User: The target is the Bromo domain-containing protein from Guillardia theta.

Target sequence: MNLRSKSWPFLEPVDPVSMNAYDYFEVVKRPMDLGTVDKKLENNQYSTCAYLLYDVLSTFKNACLYNPPENKVHQLAQDMLKIVEEACVSSPVLRTAYQFANRKLKDEESQASGESCGSGEDQASEKRDEPDT

Starting minibinder: MSEEDEERLKKAEEAAEFAEKFEKASKKYMKKKKKKKGDKEEKEEIEEYIEELAELFMIILYLLSKFFR

Predicted complex (target, then binder):
């Protein structure tokens, strides 16, 4: 039994072939969906609320990224992002979790744009290079 | 032992607070959407859109309640 409900684009992993979205994995580097979030919850894969929020936000950010702004899927995702943000920032406790999740998304966007991983990360190899034998 | 119980209580309080804030935010946003459109056809589209938002809202609450159980 499928919940082919009005929210179907967010409930299952996007299948680029069946959805005629052949460039999906070129645009979206970290696919996520609410069904996968549910499975991760069942497997105790979220240590904090911040990681849960990160995946929820990723689901909607991916839809905004891939779909054009006039598309209903984009608009739903954008509105959900606004609602989640307003809810979280109005609470000191939830604000911290939201800020962490949002920062993680922004770091992803930098990496997804083709910037080398670790361009801002230390190249810790300098610590290893200095000992003389 | 009592540390685990305190952690569960803290999680339950966070869940309740998030649910409350999320509900307030969604209702506020949905009211804004309804007020903005006056055309009859646009009202019908807005009502359908709001129903889709409400469904997504319920799914998010479901996921959060699962995390905090």
């Amino acid at each position: 039994m499928n919940l082919r409900s009005k929210s179907w684009p967010f409930l299952e992993p996007v299948d680029p072939v069946s959805m005629n979205a052949y460039d999906y994995f070129e645009v979206v580097k970290r696919p996520m969906d609410l069904g996968t979030v549910d499975k991760k919850l069942e497997n105790n894969q979220y240590s904090t609320c911040a990681y849960l929020l990160y995946d929820v936000l990723s689901t909607f950010k991916n839809a905004c990224l891939y779909n054009p702004p006039e598309n209903k899927v984009h608009q739903l995702a954008q509105d959900m992002l606004k609602i989640v943000e307003e809810a979280c920032v109005s609470s000191p406790v939830l604000r911290t979790a939201y800020q962490f999740a949002n920062r993680k998304l922004k770091d992803e966007e930098s990496q997804a744009s083709g910037e080398s991983c670790g361009s801002g990360e230390d190249q810790a190899s300098e610590k290893r290079d200095e000992p003389d034998t | 032992m009592s540390e685990e119980d305190e952690e569960r209580l803290k999680k339950a309080e966070e869940a309740a607070e998030f649910a409350e804030k999320f509900e307030k935010a969604s209702k506020k946003y949905m009211k804004k959407k309804k007020k903005k459109k006056g055309d009859k056809e646009e009202k019908e589209e807005i009502e359908e859109y709001i129903e889709e938002l409400a469904e997504l809202f319920m799914i998010i609450l479901y996921l959060l309640s699962k995390f905090f159980r």

Model: Every structure and binding outcome here is predicted, not measured.

User: Does E14N+Y49F favour or disfavour binding?

Model: It is predicted to disfavour binding, so the starting design remains the current lead. The binder's Glu14 rests against target Val93, and its Tyr49 hydrogen-bonds to target Asp79 and the backbone of Gln75 and Leu76. Phenylalanine lacks tyrosine's hydroxyl, which may matter, but the variant cannot be placed reliably.

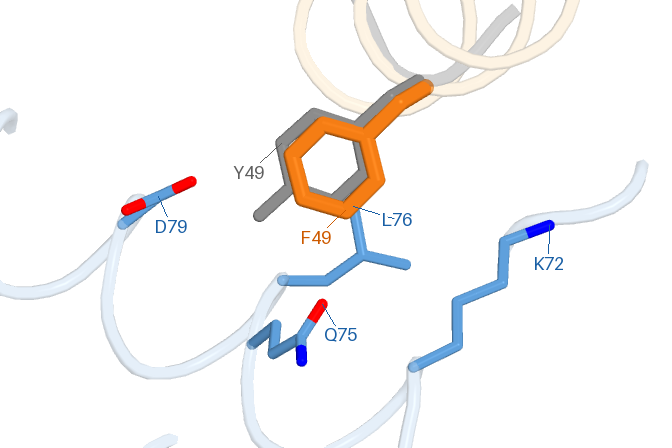
Y49F beside target Lys72, Gln75, Leu76 and Asp79, with the old side chain gray, the new one orange and target residues blue. Here and below, any dashes link polar atoms that lie close in one sampled model; the discussion ignores those that don't recur across predictions.

User: What is the expected affinity change for E14Y+L56K?

Model: A large predicted decrease, and the pair is dropped. Binder Glu14 gives way to a bulky ring, while Leu56, which lies against target Ser7, Phe10 and Met80, becomes charged. Lysine plausibly suits that greasy patch poorly, though no dependable complex emerges.

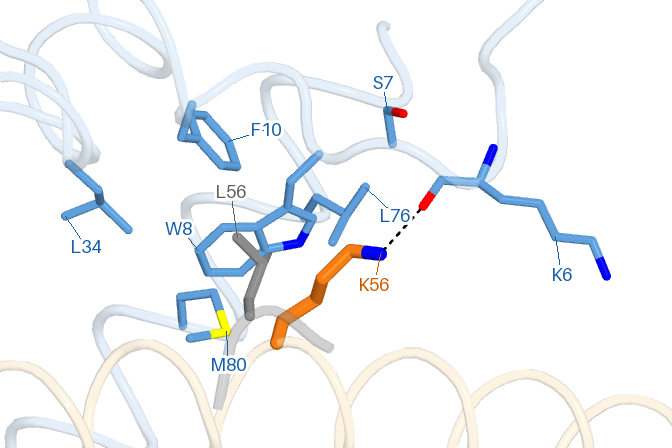
L56K among target Ser7, Phe10 and Met80.

User: Is the binder improved by Y29Q+K33R?

Model: It appears not; predicted binding hardly changes, and neither is kept. Binder Gln29 preserves tyrosine's hydrogen bond to target Asp79 and its contact with Ile83, while Arg33 takes over lysine's salt bridge to Asp79.

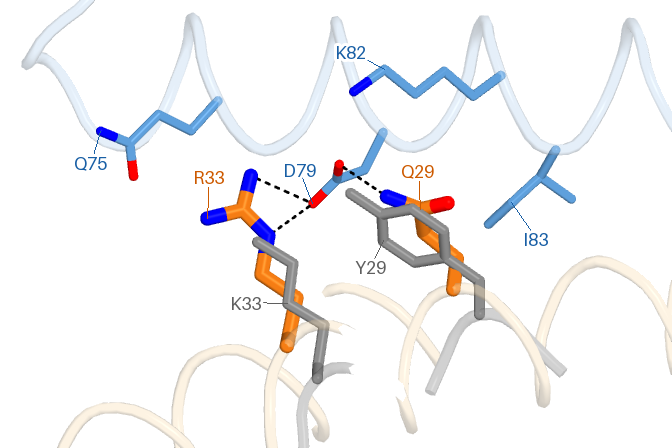
Y29Q+K33R near target Asp79 and Ile83.

User: Could E52F+F67L weaken the interaction?

Model: Unlikely; it should strengthen it greatly, and this becomes the current lead. Binder position 52 trades a salt bridge with target Lys72 for an aromatic ring against Trp8 and Leu76, probably a good hydrophobic match. Binder Leu67 keeps target Leu41 and Leu52 but gives up phenylalanine's reach to Tyr46, Thr48 and Cys49. The binder's Lys11 now meets those first two, hydrogen-bonding to the Tyr46 backbone. The replacements' separate contributions are unknown.

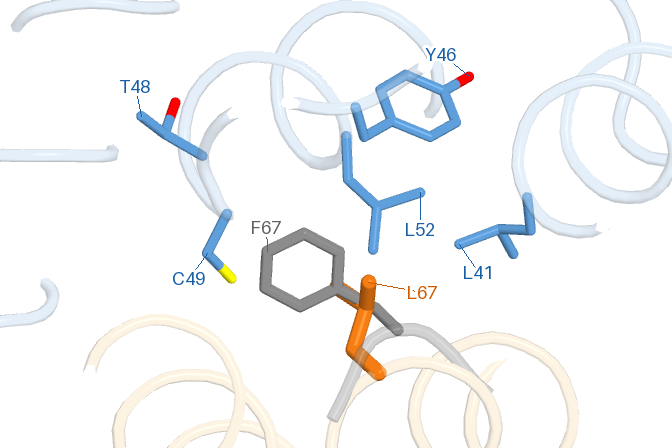
F67L beside target Leu41, Tyr46, Thr48, Cys49 and Leu52.

User: In which direction does Y49D+L67F push binding?

Model: Nowhere much, in the prediction, so the current lead stands. Binder Asp49 exchanges tyrosine's hydrogen bonds for a salt bridge with target Lys72. Binder Phe67 regains its wider contacts, while Lys11 loses target Thr48. The replacements may each be neutral or may cancel.

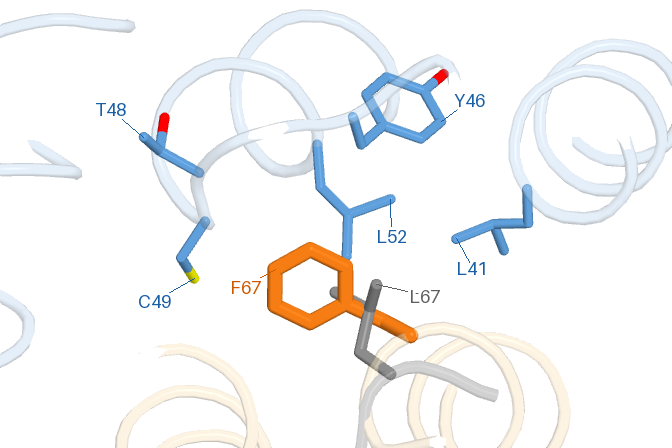
L67F beside target Leu41, Tyr46, Thr48, Cys49 and Leu52.

User: Comment on whether I59F+L67F favours binding.

Model: It strongly disfavours predicted binding and is discarded. Binder Phe59 meets target Leu11 and Leu34 just as isoleucine does, and Phe67 again spreads toward Thr48, which binder Lys11 loses. The ring at 59 may be too bulky, but the contacts do not explain so large a drop.

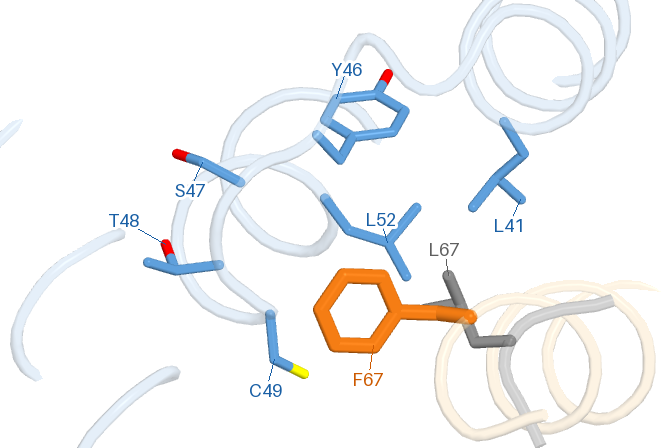
L67F with target Leu41, Tyr46, Thr48 and Leu52.

User: How is affinity expected to change with K11W+A25K?

Model: It is expected to fall sharply, and the variant is set aside. Tryptophan removes the amine with which binder Lys11 can bond to the target's Tyr46 backbone, and lysine may crowd the spot where binder Ala25 meets target Glu86 and Ala87. With the binding mode uncertain, both are conjectures.

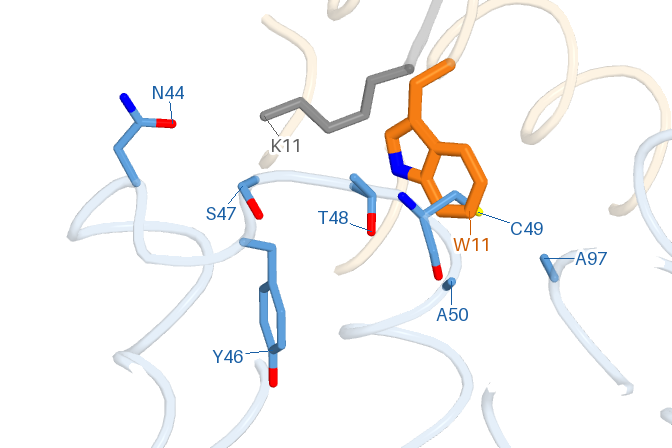
K11W, laid onto the earlier design's pose, near target Tyr46 and Thr48.

User: Does K21H+I59R improve the binder?

Model: It appears not; modelled binding worsens greatly, so neither stays. Binder His21 keeps target Ala87, loses Leu94 and hydrogen-bonds to Ser90. Binder Arg59 leaves target Leu11 and Leu34 for a salt bridge with Asp38, and the whole binder shifts. The new polar bonds apparently cannot repay the lost hydrophobic contacts.

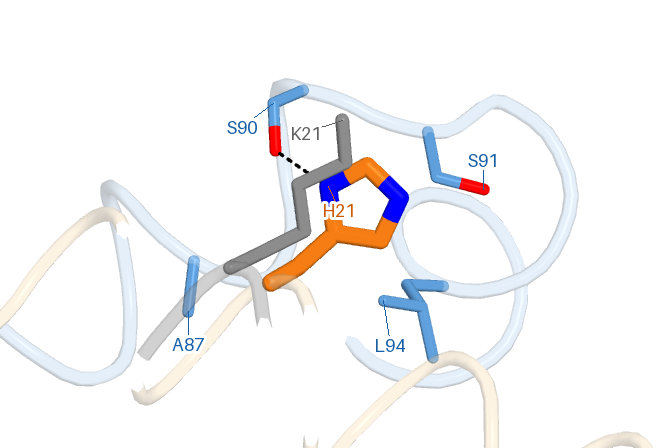
K21H near target Ala87, Ser90, Ser91 and Leu94.

User: Could F18I+L56I weaken binding?

Model: Yes, it likely weakens it severely, and the current lead holds. Binder Phe18 fills a hydrophobic patch including target Leu53, Val84, Cys88 and Leu94, while Leu56 meets target Phe10 and Met80. Isoleucine is smaller than the first and branches differently from the second, so shape probably matters, although the variant's placement is unresolved.

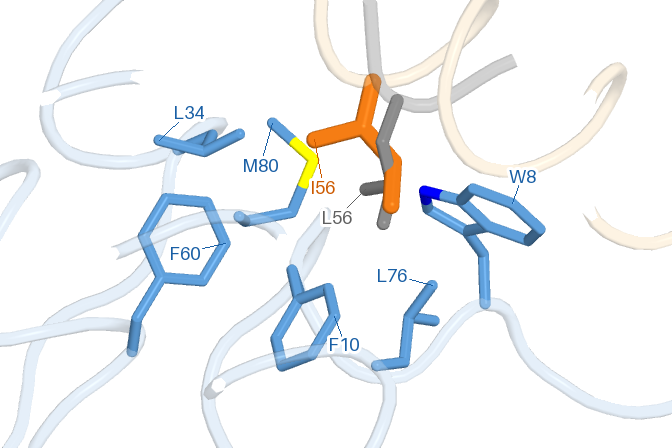
L56I among target Trp8, Phe10 and Met80.

User: Which way does E17V+K21I move binding?

Model: Steeply downward, by prediction, so it is not adopted. Binder Val17 cannot make glutamate's hydrogen bond to target Ser91 and has no lasting contact. Binder Ile21 keeps target Ala87 but swaps Leu94 for Glu86. The binder shifts and its Lys11 loses target Tyr46 and Thr48, suggesting that this polar pair helps position the first helix.

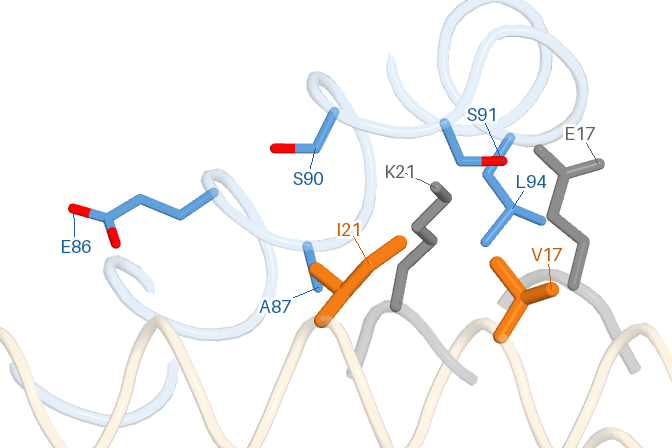
E17V+K21I near target Glu86, Ala87, Ser91 and Leu94.

User: Does Y49D+L64F favour or disfavour binding?

Model: It favours predicted binding and becomes the current lead. Binder Asp49 again replaces tyrosine's hydrogen bonds with a salt bridge to target Lys72. Binder Leu64 only grazes target Leu52, whereas Phe64 nestles against Cys49, Leu52, Leu53 and Val56. Filling that hydrophobic space is a plausible explanation, though neither replacement is tested alone.

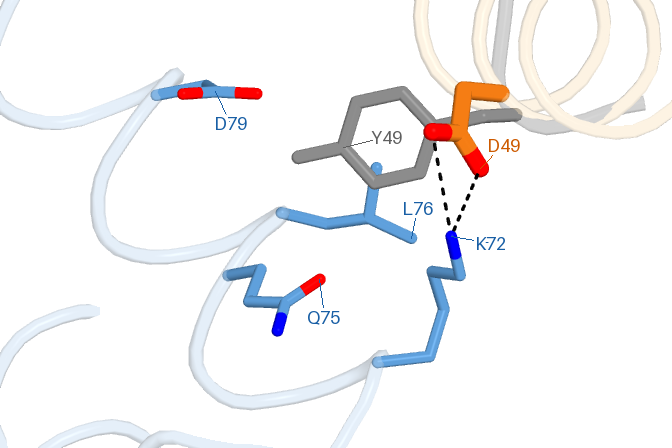
Y49D beside target Lys72, Gln75, Leu76 and Asp79.

User: What affinity change is expected for A25R+L67P?

Model: A large computed decrease, so both are left behind. Arginine, like lysine, may be too long where binder Ala25 faces target Glu86 and Ala87. Proline may distort the binder's helix where Leu67 meets target Leu41, Cys49 and Leu52. There is no trustworthy arrangement to confirm either.

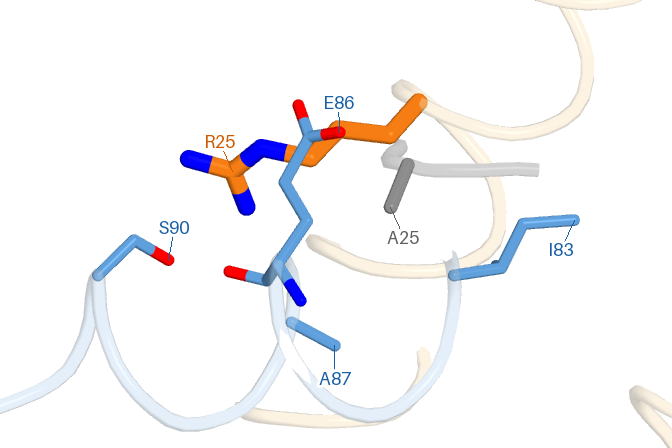
A25R, laid onto the earlier design's pose, near target Glu86 and Ala87.

User: Is the binder improved by F18W+F52Y?

Model: It appears not; predicted binding is much worse, and the pair is dropped. Binder Trp18 retains target Leu94 but loses Leu53, Val84 and Cys88, as though too large to settle in. Binder Tyr52 keeps target Trp8 and Leu76, exchanging Phe10 for Lys6. The binder's Lys11 also loses its hold.

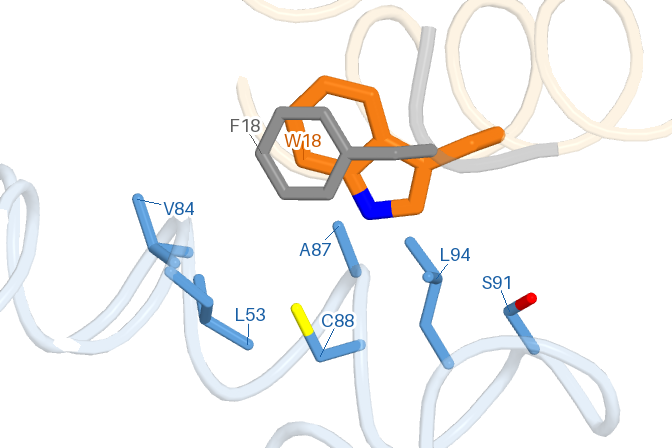
F18W among target Leu53, Val84, Cys88 and Leu94.

User: Could K11F+E55K weaken the interaction?

Model: Yes, it likely weakens it greatly, leaving the current lead in place. A ring at binder position 11 cannot make lysine's hydrogen bond to the target's Tyr46 backbone. Binder Glu55 hydrogen-bonds to target Ser5, and reversing its charge near Arg4 may be unfavourable. The variant's position is too uncertain to tell.

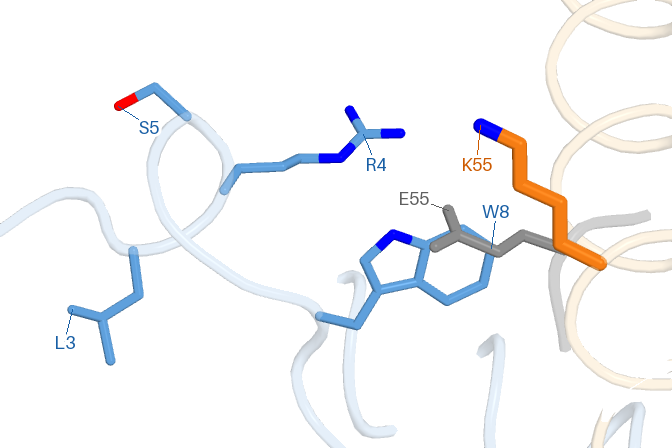
E55K near target Arg4, Ser5 and Trp8.

User: In which direction does E14A+L53V push binding?

Model: Downward in the model, so neither is retained. Binder Ala14 still touches target Cys49, but Val53 only brushes target Leu76 and Met80, which leucine contacts fully. Binder Phe18 also loses target Leu53 and Val84. The shorter side chains probably loosen the fit.

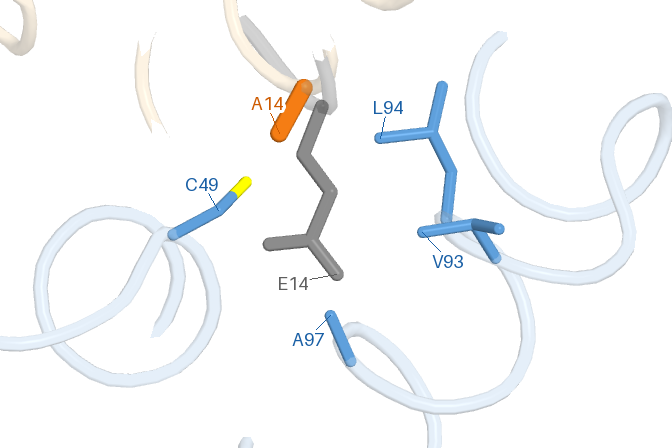
E14A near target Cys49, Val93 and Leu94.

User: Comment on whether K33M+F57V favours binding.

Model: It is predicted to favour binding and becomes the current lead. Binder Lys33 by now only skims target Asp79, and Met33 makes no consistent contact. Binder Val57 keeps target Met80 but relinquishes Ile83, which binder Ser26 now touches. The smaller residue may let the helices settle, though the contacts do not clearly explain the gain.

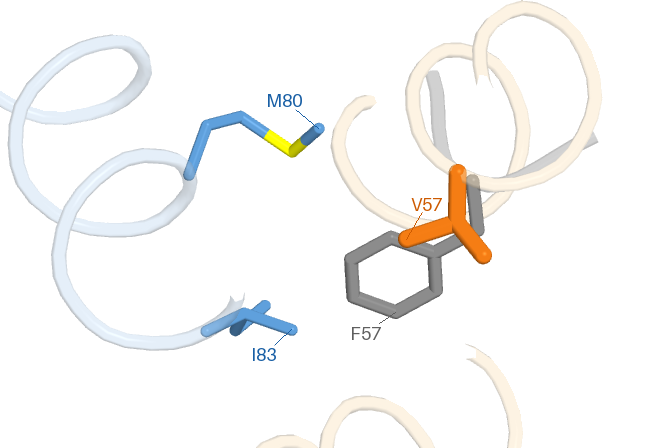
F57V beside target Met80 and Ile83.

User: What is the expected affinity change for E17D+K21H?

Model: None to speak of is predicted, so the current lead stays. Binder Asp17 preserves the hydrogen bond to target Ser91 and touches Val93 instead of Leu94. Binder His21 keeps target Ala87, trading Leu94 for Ser90 and Ser91. Histidine being tolerated here hints that Arg59 drove the loss in the K21H+I59R step.

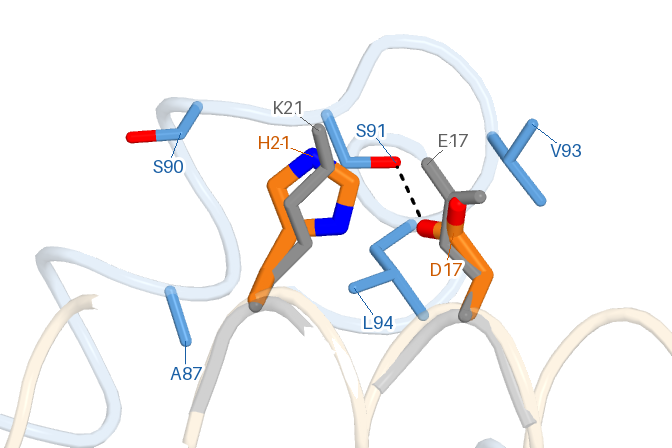
E17D+K21H near target Ala87, Ser90, Ser91, Val93 and Leu94.

User: Which design is best overall, and what does this target want?

Model: The best carries K33M+Y49D+E52F+F57V+L64F+F67L and is predicted to bind far better than the start.

Final sequence: MSEEDEERLKKAEEAAEFAEKFEKASKKYMKKMKKKKGDKEEKEEIEEDIEFLAELVMIILYLFSKLFR

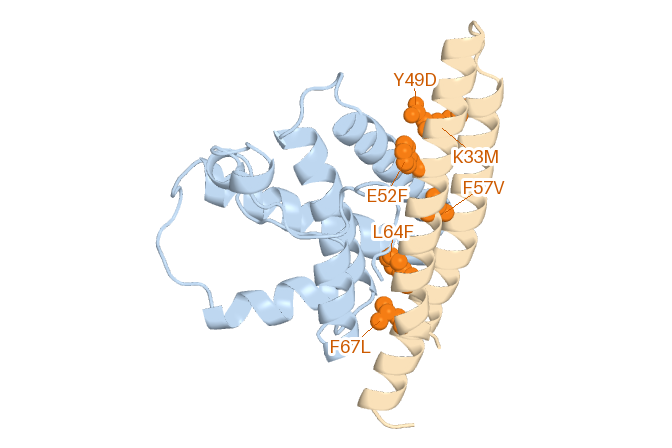
The whole final complex, with the target pale blue, the binder pale orange and side chains that differ from the start as orange spheres.

The predictions favour a closely fitted hydrophobic core, though paired replacements leave individual credit uncertain. They favour phenylalanine at binder position 18 against target Val84, Cys88 and Leu94, at 52 against Trp8 and Leu76, and at 64 against Cys49, Leu52 and Leu53. Binder leucines suit 53 and 56, near target Met80, and 67, near Leu41, with isoleucine at 59 by Leu11 and valine at 57. Binder Phe22, Ile60 and Leu63 complete the core but are never varied.

Around the rim, the predictions favour binder Lys11 for the target's Tyr46 backbone, an acid at 17 for Ser91, Asp49 for Lys72, Glu55 near Ser5, and a small residue at 25. Binder positions 29 and 33 appear more forgiving. They argue against charges at binder 56 or 59, rings at 11 or 59, resizing Phe18, shortening Leu53, long side chains at 25 and proline at 67.